Client: The target is a YkgJ family cysteine cluster protein from a Xanthomonadales bacterium.

Target sequence: MTERSCGPCTACCEGWLMSRHIEMSPGQPCQHCTRQGCAIYDERPEDPCRTFVCGWLQADSPLPEQLRPDLSGVVVMLDRKWRGRRIIKATPAGWTIPPDTLEKLMALARERSLPLTYLENLQKDGRYIGYRQMGYGPPEFVQAVQRSIGPSDIRVI

Starting minibinder: MKDREYVFLDDERFTATLREKGDEGLLIIRIREKNTGYVLVMEIPINEREDVEEKLEKALEILR

Co-folded model of the target and the binder:
Amino acid sequence: MTERSCGPCTACCEGWLMSRHIEMSPGQPCQHCTRQGCAIYDERPEDPCRTFVCGWLQADSPLPEQLRPDLSGVVVMLDRKWRGRRIIKATPAGWTIPPDTLEKLMALARERSLPLTYLENLQKDGRYIGYRQMGYGPPEFVQAVQRSIGPSDIRVI
Amino acid sequence: MKDREYVFLDDERFTATLREKGDEGLLIIRIREKNTGYVLVMEIPINEREDVEEKLEKALEILR
């Protein structure tokens, strides 16, 4: 079993996960985000930094090396559930998930029989204005995902 | 105003529909994979109607 570290990956503090508490959003990285990672790593605030679980980094992660967020363009979360069952939640490390990466995620969802939800970050005049959420999986799951959520709604599914 | 639904594609592998929800200002693309029963759903603002064919083609490319 391989222990993982972030290495050169800084996706979680680049704003793509968004937070009002530390003032980061798509297009607006956290002030402590550096090329080497979080400048205050040992002093990170509880919310959101310590409660966030990167699916690639987590213990016993099923995600291959190529899905590290800085390599793939996506942050995958595997700690989310819908009706007691695990789902795959994917947030772009960018404005949209690269098509090659999305193809891999949909294949993983089919292979594992897990529902997938993913986001597209929206911008207007260079500013983040919200996101569009898509669903892929059983019909009842995708119907539950169809509701739009704004930048302030962090936990929908 | 009633929802309008159009079948955009129906072949051996996929059924793709477009639903107009004018009251909500939304277009809903729904692609069902016939071999798995899985569904991909994308919601698009109605003022982005001209993007529908591009988004549909890209989604099918990913699913194929």

Consultant: All structures and outcomes here come from computational prediction, and none has been tested experimentally.

Client: The first round changes the binder's E to I at position 48 and L to A at position 63. What happens?

Consultant: The predicted loss is large, and no reliable complex emerges. The binder's loop residue E48 forms a salt bridge with target R132, while its helix residue L63 rests on target M106 and Y136. Isoleucine has no charge and alanine little reach, so either substitution could be responsible.

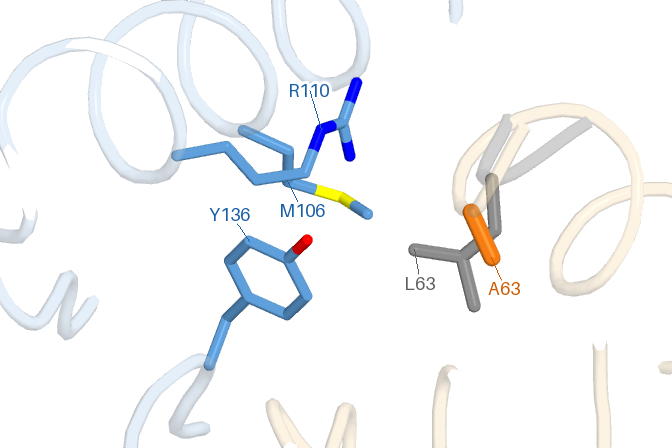
L to A at position 63 near target M106, R110 and Y136, with the old side chain gray, the new one orange and target residues blue. These views use one predicted model apiece and draw its polar contacts as dashes; the discussion ignores those that don't recur across predictions.

Client: What about L to F at position 40 and A to M at position 59?

Consultant: This is predicted to boost binding greatly, and becomes the best design so far. On the binder's fourth strand, F40 keeps leucine's contacts with target M106, Y118 and Y136 and adds M134. In the helix, M59 reaches target M106, which alanine did not. Both larger side chains probably fill out one hydrophobic patch, though their shares cannot be separated.

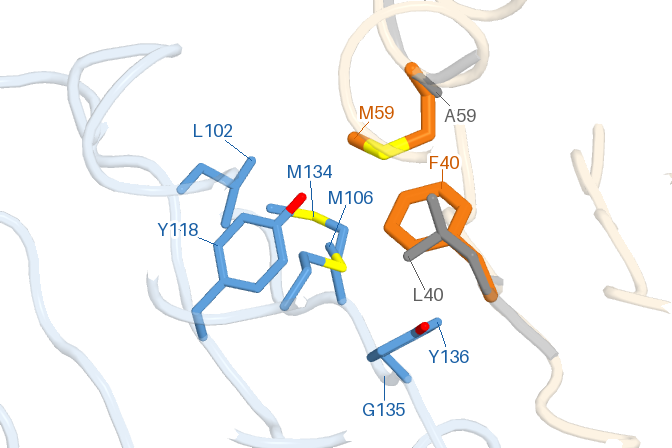
L to F at position 40 and A to M at position 59, near target M106, Y118, M134 and Y136.

Client: And L to S at position 26 with V to L at position 41?

Consultant: The predicted effect is neutral, so neither is kept. Position 26, on the third strand, loses only a glancing contact with target P151. Leucine at 41 preserves valine's backbone hydrogen bond to target G135 and its packing against V142 and Q146.

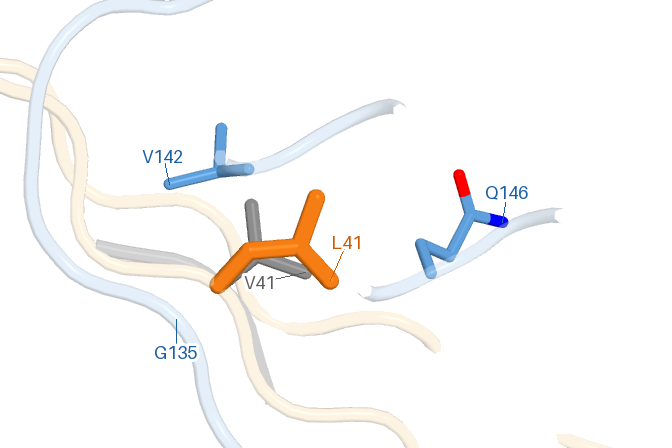
V to L at position 41, near target G135, V142 and Q146.

Client: How do E to S at position 33 and I to V at position 62 fare?

Consultant: They are predicted to diminish binding and are dropped. On the third strand, serine gives up the binder's salt bridge to target R110 and hydrogen bond to Y136. In the helix, valine still touches target L102 and E103 but loses P99. Both replacements may simply be too short.

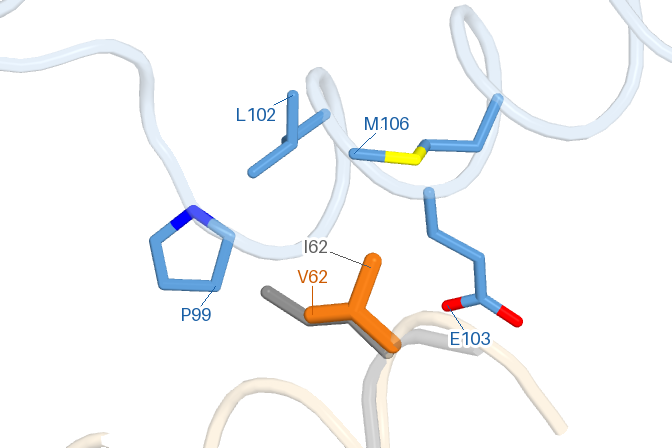
I to V at position 62, near target P99, L102, E103 and M106.

Client: Suppose we take Y to S at position 38 and V to D at position 39?

Consultant: That is predicted to be very harmful, leaving no dependable pose. On the binder's fourth strand, Y38 lies against target A109, R110 and Y136 through P138, and hydrogen-bonds to the L114 backbone. Its neighbor V39 pairs with the target's G137 backbone and touches P139 and V142. Losing the ring and putting a charge beside nonpolar residues are both plausible causes.

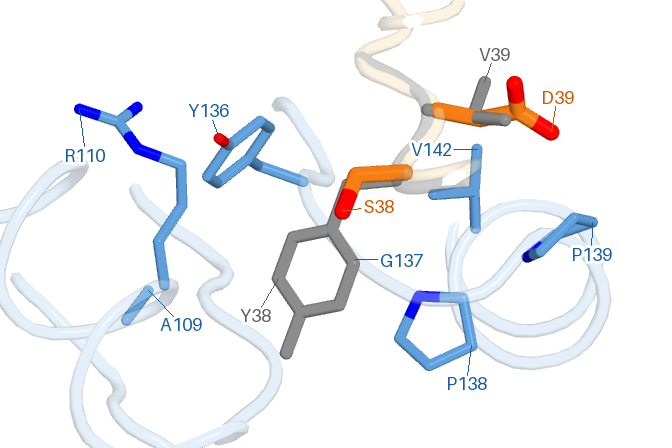
Y to S at position 38 and V to D at position 39, overlaid on the earlier pose near target R110, Y136, P139 and V142.

Client: What of T to Y at position 15 and E to Q at position 43?

Consultant: They are predicted to be harmless but no help, and are not kept. Position 15, on the second strand, makes no lasting target contact either way. On the fourth strand, position 43 trades a backbone hydrogen bond with target R132 for a bond to the Q146 backbone, perhaps an even exchange.

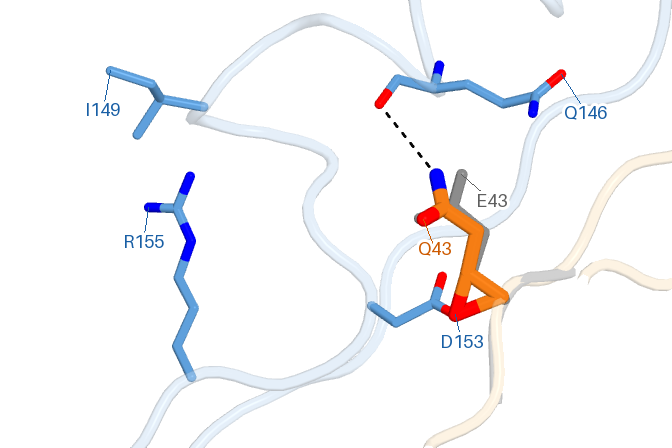
E to Q at position 43, near target Q146, I149, D153 and R155.

Client: Then L to M at position 26 and R to T at position 32?

Consultant: Predicted binding holds level, and the best design so far stands. Neither new third-strand side chain engages the target, and only the binder's faint contact with target P151 disappears.

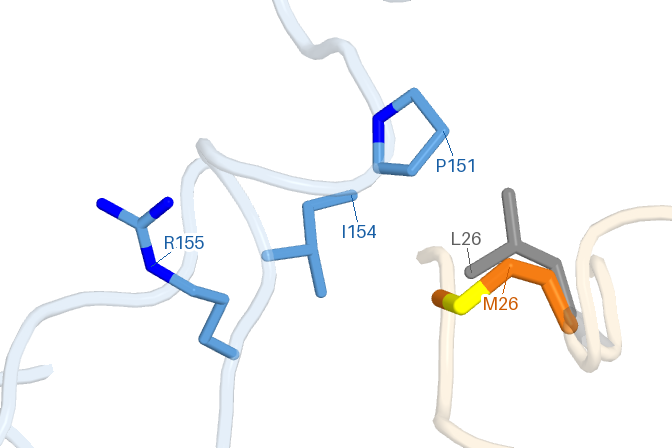
L to M at position 26, near target P151, I154 and R155.

Client: What comes of V to I at position 41 and I to L at position 44?

Consultant: A predicted gain, and both are carried forward. The binder's I41 retains valine's contacts and now also packs against target G135. Further along that strand, L44 meets target R132, where isoleucine had no steady contact. Closer nonpolar packing along the paired strands may explain it, with either substitution contributing.

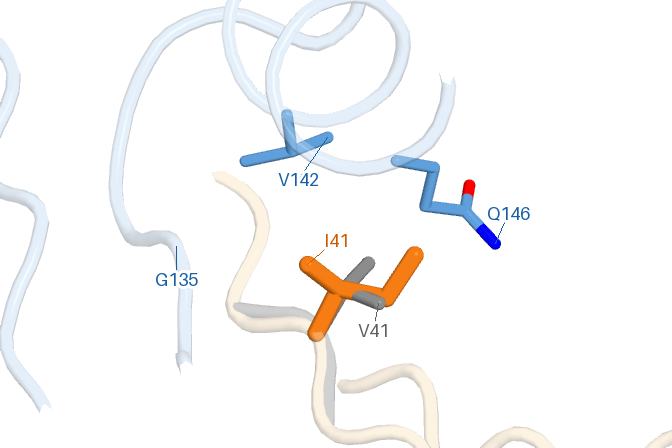
V to I at position 41, near target G135, V142 and Q146.

Client: How about L to I at position 26 with E to Q at position 43?

Consultant: The predicted effect is negligible, so both are left behind. Position 26 stays clear of the target. Glutamine at 43 exchanges hydrogen bonds with target R132 and Q146 for contact with I149, suggesting those bonds are dispensable.

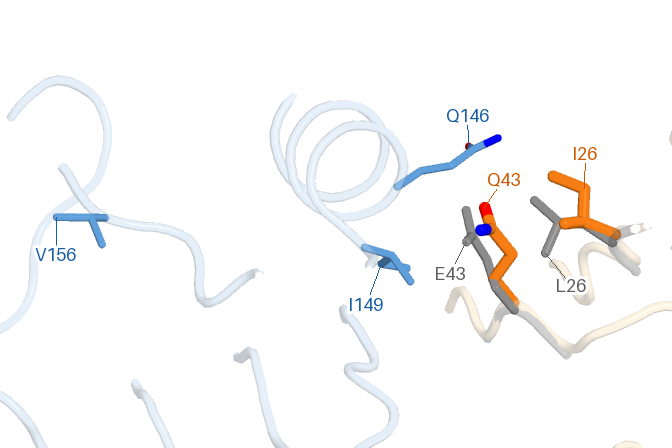
E to Q at position 43 and L to I at position 26, near target Q146, I149 and V156.

Client: And I to V at position 28 with K to R at position 55?

Consultant: No gain or loss is predicted, and the pair is not adopted. Either residue at 28, on the third strand, just grazes target Q146. In the helix, R55 makes a salt bridge with target E120 but, like lysine, sits near the positive R132, which may offset the attraction.

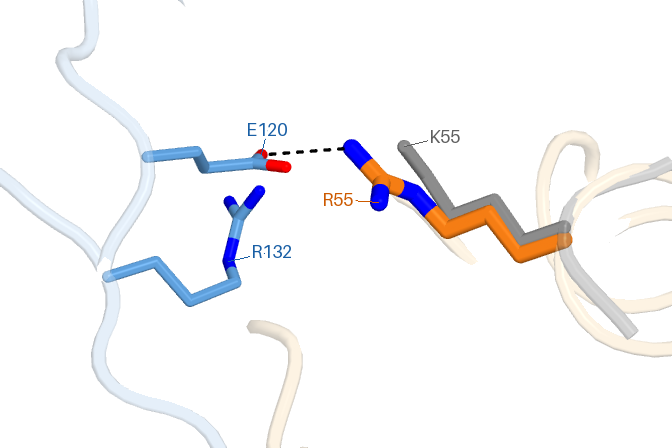
K to R at position 55, near target E120 and R132.

Client: Take Y to N at position 38, E to Y at 43, L to F at 44 and L to I at 63.

Consultant: The predicted effect is strongly negative, so all are discarded. The binder's N38 hydrogen-bonds to target Y136 but loses A109, R110, L114 and P138. Its Y43 makes only faint contacts, F44 leaves target R132, and I63 loses target Y136. The salt bridge from binder E48 also goes, so the damage is widely spread.

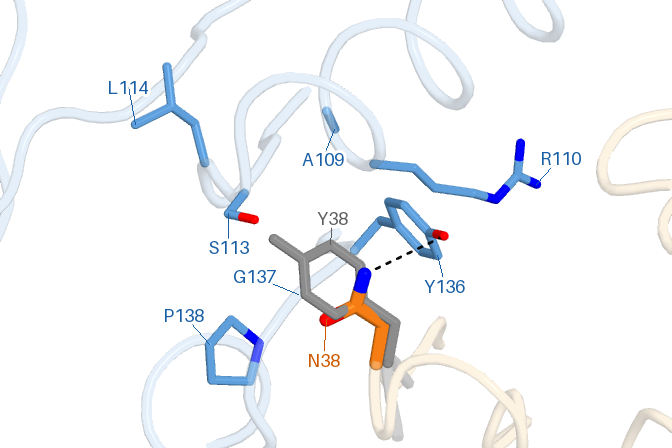
Y to N at position 38, near target A109, R110, L114 and Y136.

Client: What about E to I at position 43, L to E at 44, I to V at 62 and L to D at 63?

Consultant: These are predicted to diminish binding sharply and are rejected. The binder's I43 finds target I149 and I154, and its E44 forms a salt bridge with target R132 while E48 loses its own. But helix positions 59, 62 and 63 all lose their target contacts. Aspartate probably suits the hydrophobic surface around target M106 poorly.

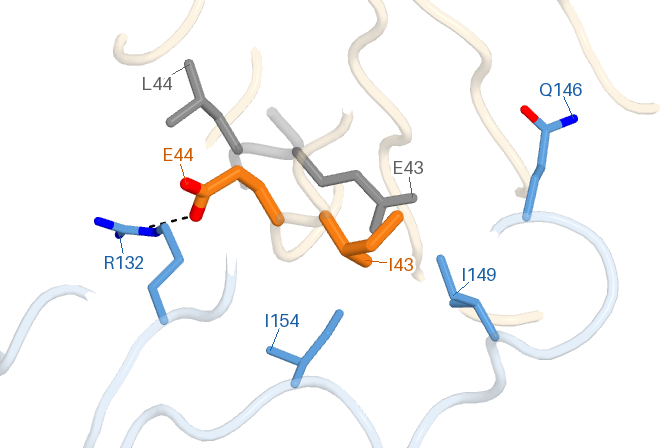
E to I at position 43 and L to E at position 44, near target R132, Q146, I149 and I154.

Client: And L to A at position 26, E to N at 33, F to M at 40 and E to R at 43?

Consultant: A large loss is predicted, and none is retained. Position 26 remains out of contact, and R43 shifts toward target I149 and G150. The binder's N33 loses target R110 and Y136, its M40 loses target Y118 and M134, and its M59 and L63 leave target M106. The missing charge and ring seem the likeliest causes.

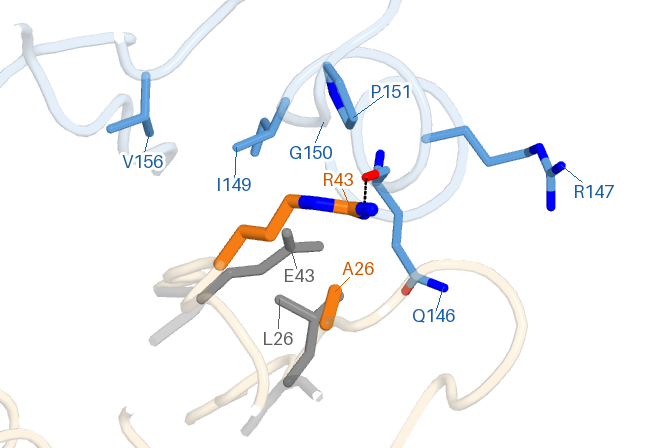
E to R at position 43 and L to A at position 26, near target Q146, I149, G150 and P151.

Client: How do Y to W at position 38 and I to E at position 62 turn out?

Consultant: They are predicted to be very harmful and are set aside. Tryptophan touches more of the target, including S113, but lacks tyrosine's hydrogen bond to the L114 backbone. Glutamate at 62 keeps target P99 but loses L102 and E103, whose like charge may repel it. Either could outweigh a new salt bridge between binder R13 and target E103.

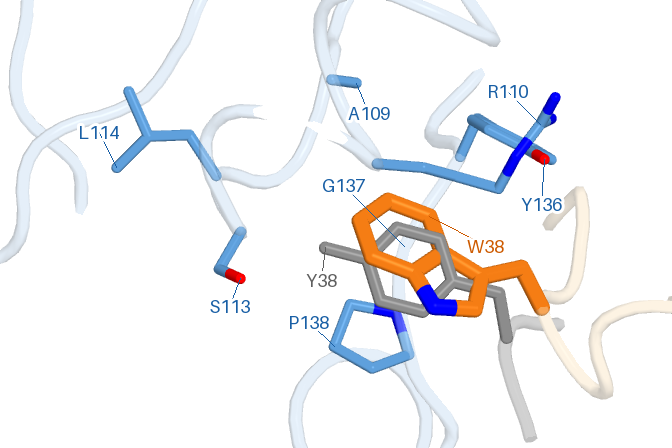
Y to W at position 38, near target R110, S113, L114 and Y136.

Client: Consider E to M at position 43, L to Q at 44, E to R at 48 and K to M at 55.

Consultant: The predicted loss is steep, so the best design so far stays. The binder's M43 gains a backbone bond with target Q133, and its Q44 and M55 both contact target R132. However, R48 replaces a salt bridge to that arginine with a like charge, a plausible culprit. Binder M59 also loses target M106.

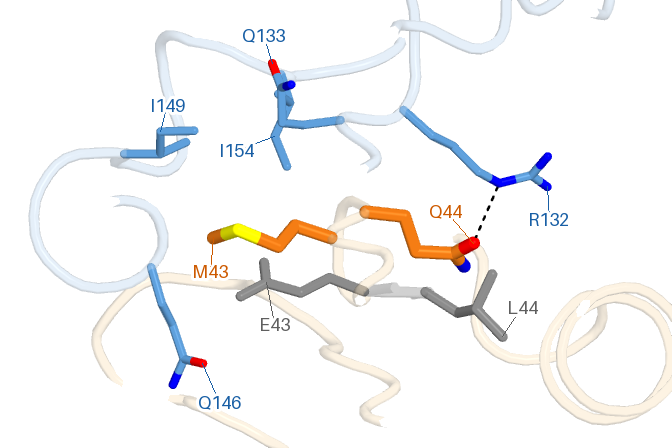
E to M at position 43 and L to Q at position 44, near target R132, Q133, Q146 and I149.

Client: What of G to I at position 37, Y to F at 38, E to D at 43 and I to M at 62?

Consultant: The predicted effect is severely negative, with no credible pose, and nothing is kept. The binder's G37, on the fourth strand, skims target G137 and P139, where isoleucine might crowd. Phenylalanine lacks the hydroxyl to bond with target L114, aspartate shortens position 43, and methionine reshapes the contact with target L102. The cause cannot be singled out.

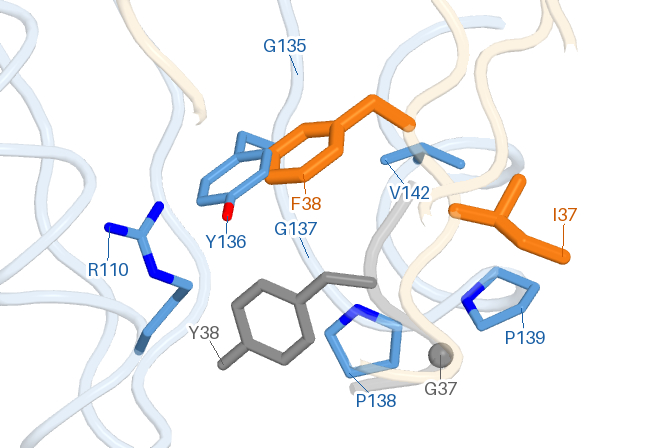
Y to F at position 38 and G to I at position 37, overlaid on the earlier pose near target R110, Y136, G137 and P139.

Client: And M to G at position 1, I to V at 28, E to Q at 43 and K to R at 55?

Consultant: This set is predicted to be helpful and becomes the best design so far. The binder's R55 gains the salt bridge with target E120, and its Q43 keeps the backbone bond to target R132 while losing Q146. Position 1, at the chain's tip, makes no steady contact, and 28 still grazes target Q146. Three of these substitutions appeared in neutral rounds, so the contacts do not fully explain the gain.

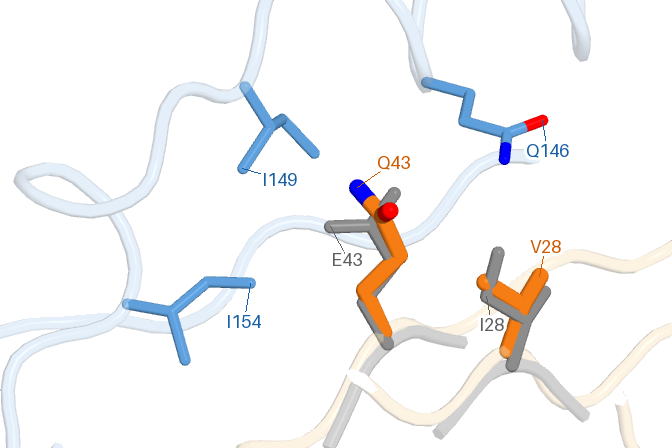
E to Q at position 43 and I to V at position 28, near target Q146, I149 and I154.

Client: What follows from Y to T at position 38, I to Y at 41, R to N at 55 and M to V at 59?

Consultant: They are predicted to diminish binding heavily and are dropped. The binder's Y41 keeps isoleucine's contacts, but its T38 holds only target Y136 and G137. Binder N55 loses target E120, V59 loses target M106, and E33 loses its salt bridge. The three smaller side chains probably account for much of this.

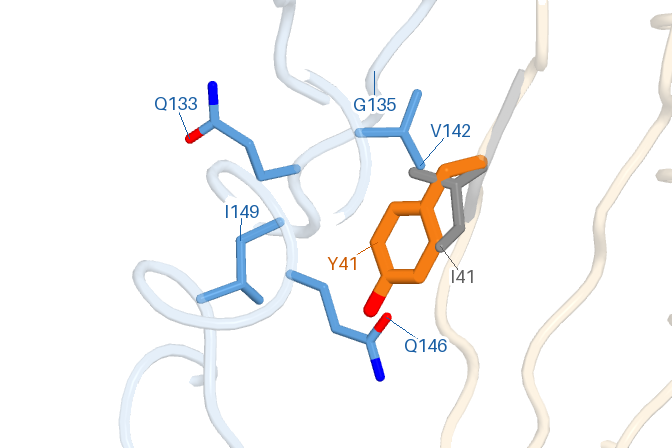
I to Y at position 41, near target G135, V142 and Q146.

Client: And Y to E at position 38, I to Y at 41, E to G at 48 and R to L at 55?

Consultant: Here the predicted loss is large, with no trustworthy complex, and none is kept. The binder gives up its ring at 38 and the charges that paired with target R132 and E120. Tyrosine at 41 kept its contacts in the previous round, so the other substitutions seem likelier causes.

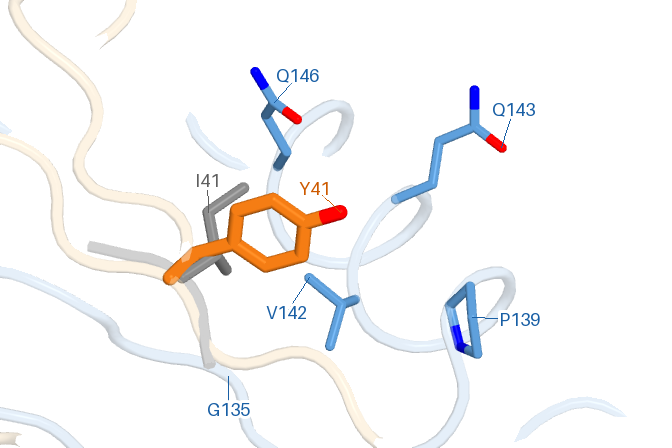
I to Y at position 41, overlaid on the earlier pose near target G135, V142 and Q146.

Client: Which design is best overall?

Consultant: The one combining the substitutions from rounds 2, 8 and 17, with a large predicted gain over the start and a confidently modelled interface.

Final sequence: GKDREYVFLDDERFTATLREKGDEGLLVIRIREKNTGYVFIMQLPINEREDVEERLEKMLEILR

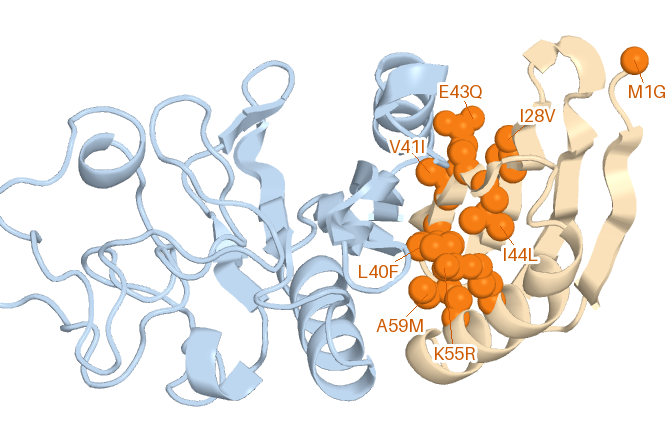
The final complex, with the target pale blue, the binder pale orange and side chains that differ from the start as orange spheres.

Client: What does this target want from a binder?

Consultant: The predictions favor a strand that pairs with the target's G135 and G137 backbone, carrying tyrosine at 38, valine at 39, phenylalanine at 40, isoleucine at 41 and leucine at 44. Beside it, they favor the helix's hydrophobic M59, I62 and L63 covering the target surface around L102, M106 and Y136. Complementary charges complete the interface: binder E33 with target R110, E48 with R132, and R55 with E120. Binder positions 15, 26 and 32 appear tolerant, and 43 accepts glutamate or glutamine.

They disfavor replacing the binder's Y38, shrinking or charging its hydrophobic contacts, and removing or reversing the charges at 33 and 48. Since every round combines substitutions, each single-position preference remains an inference.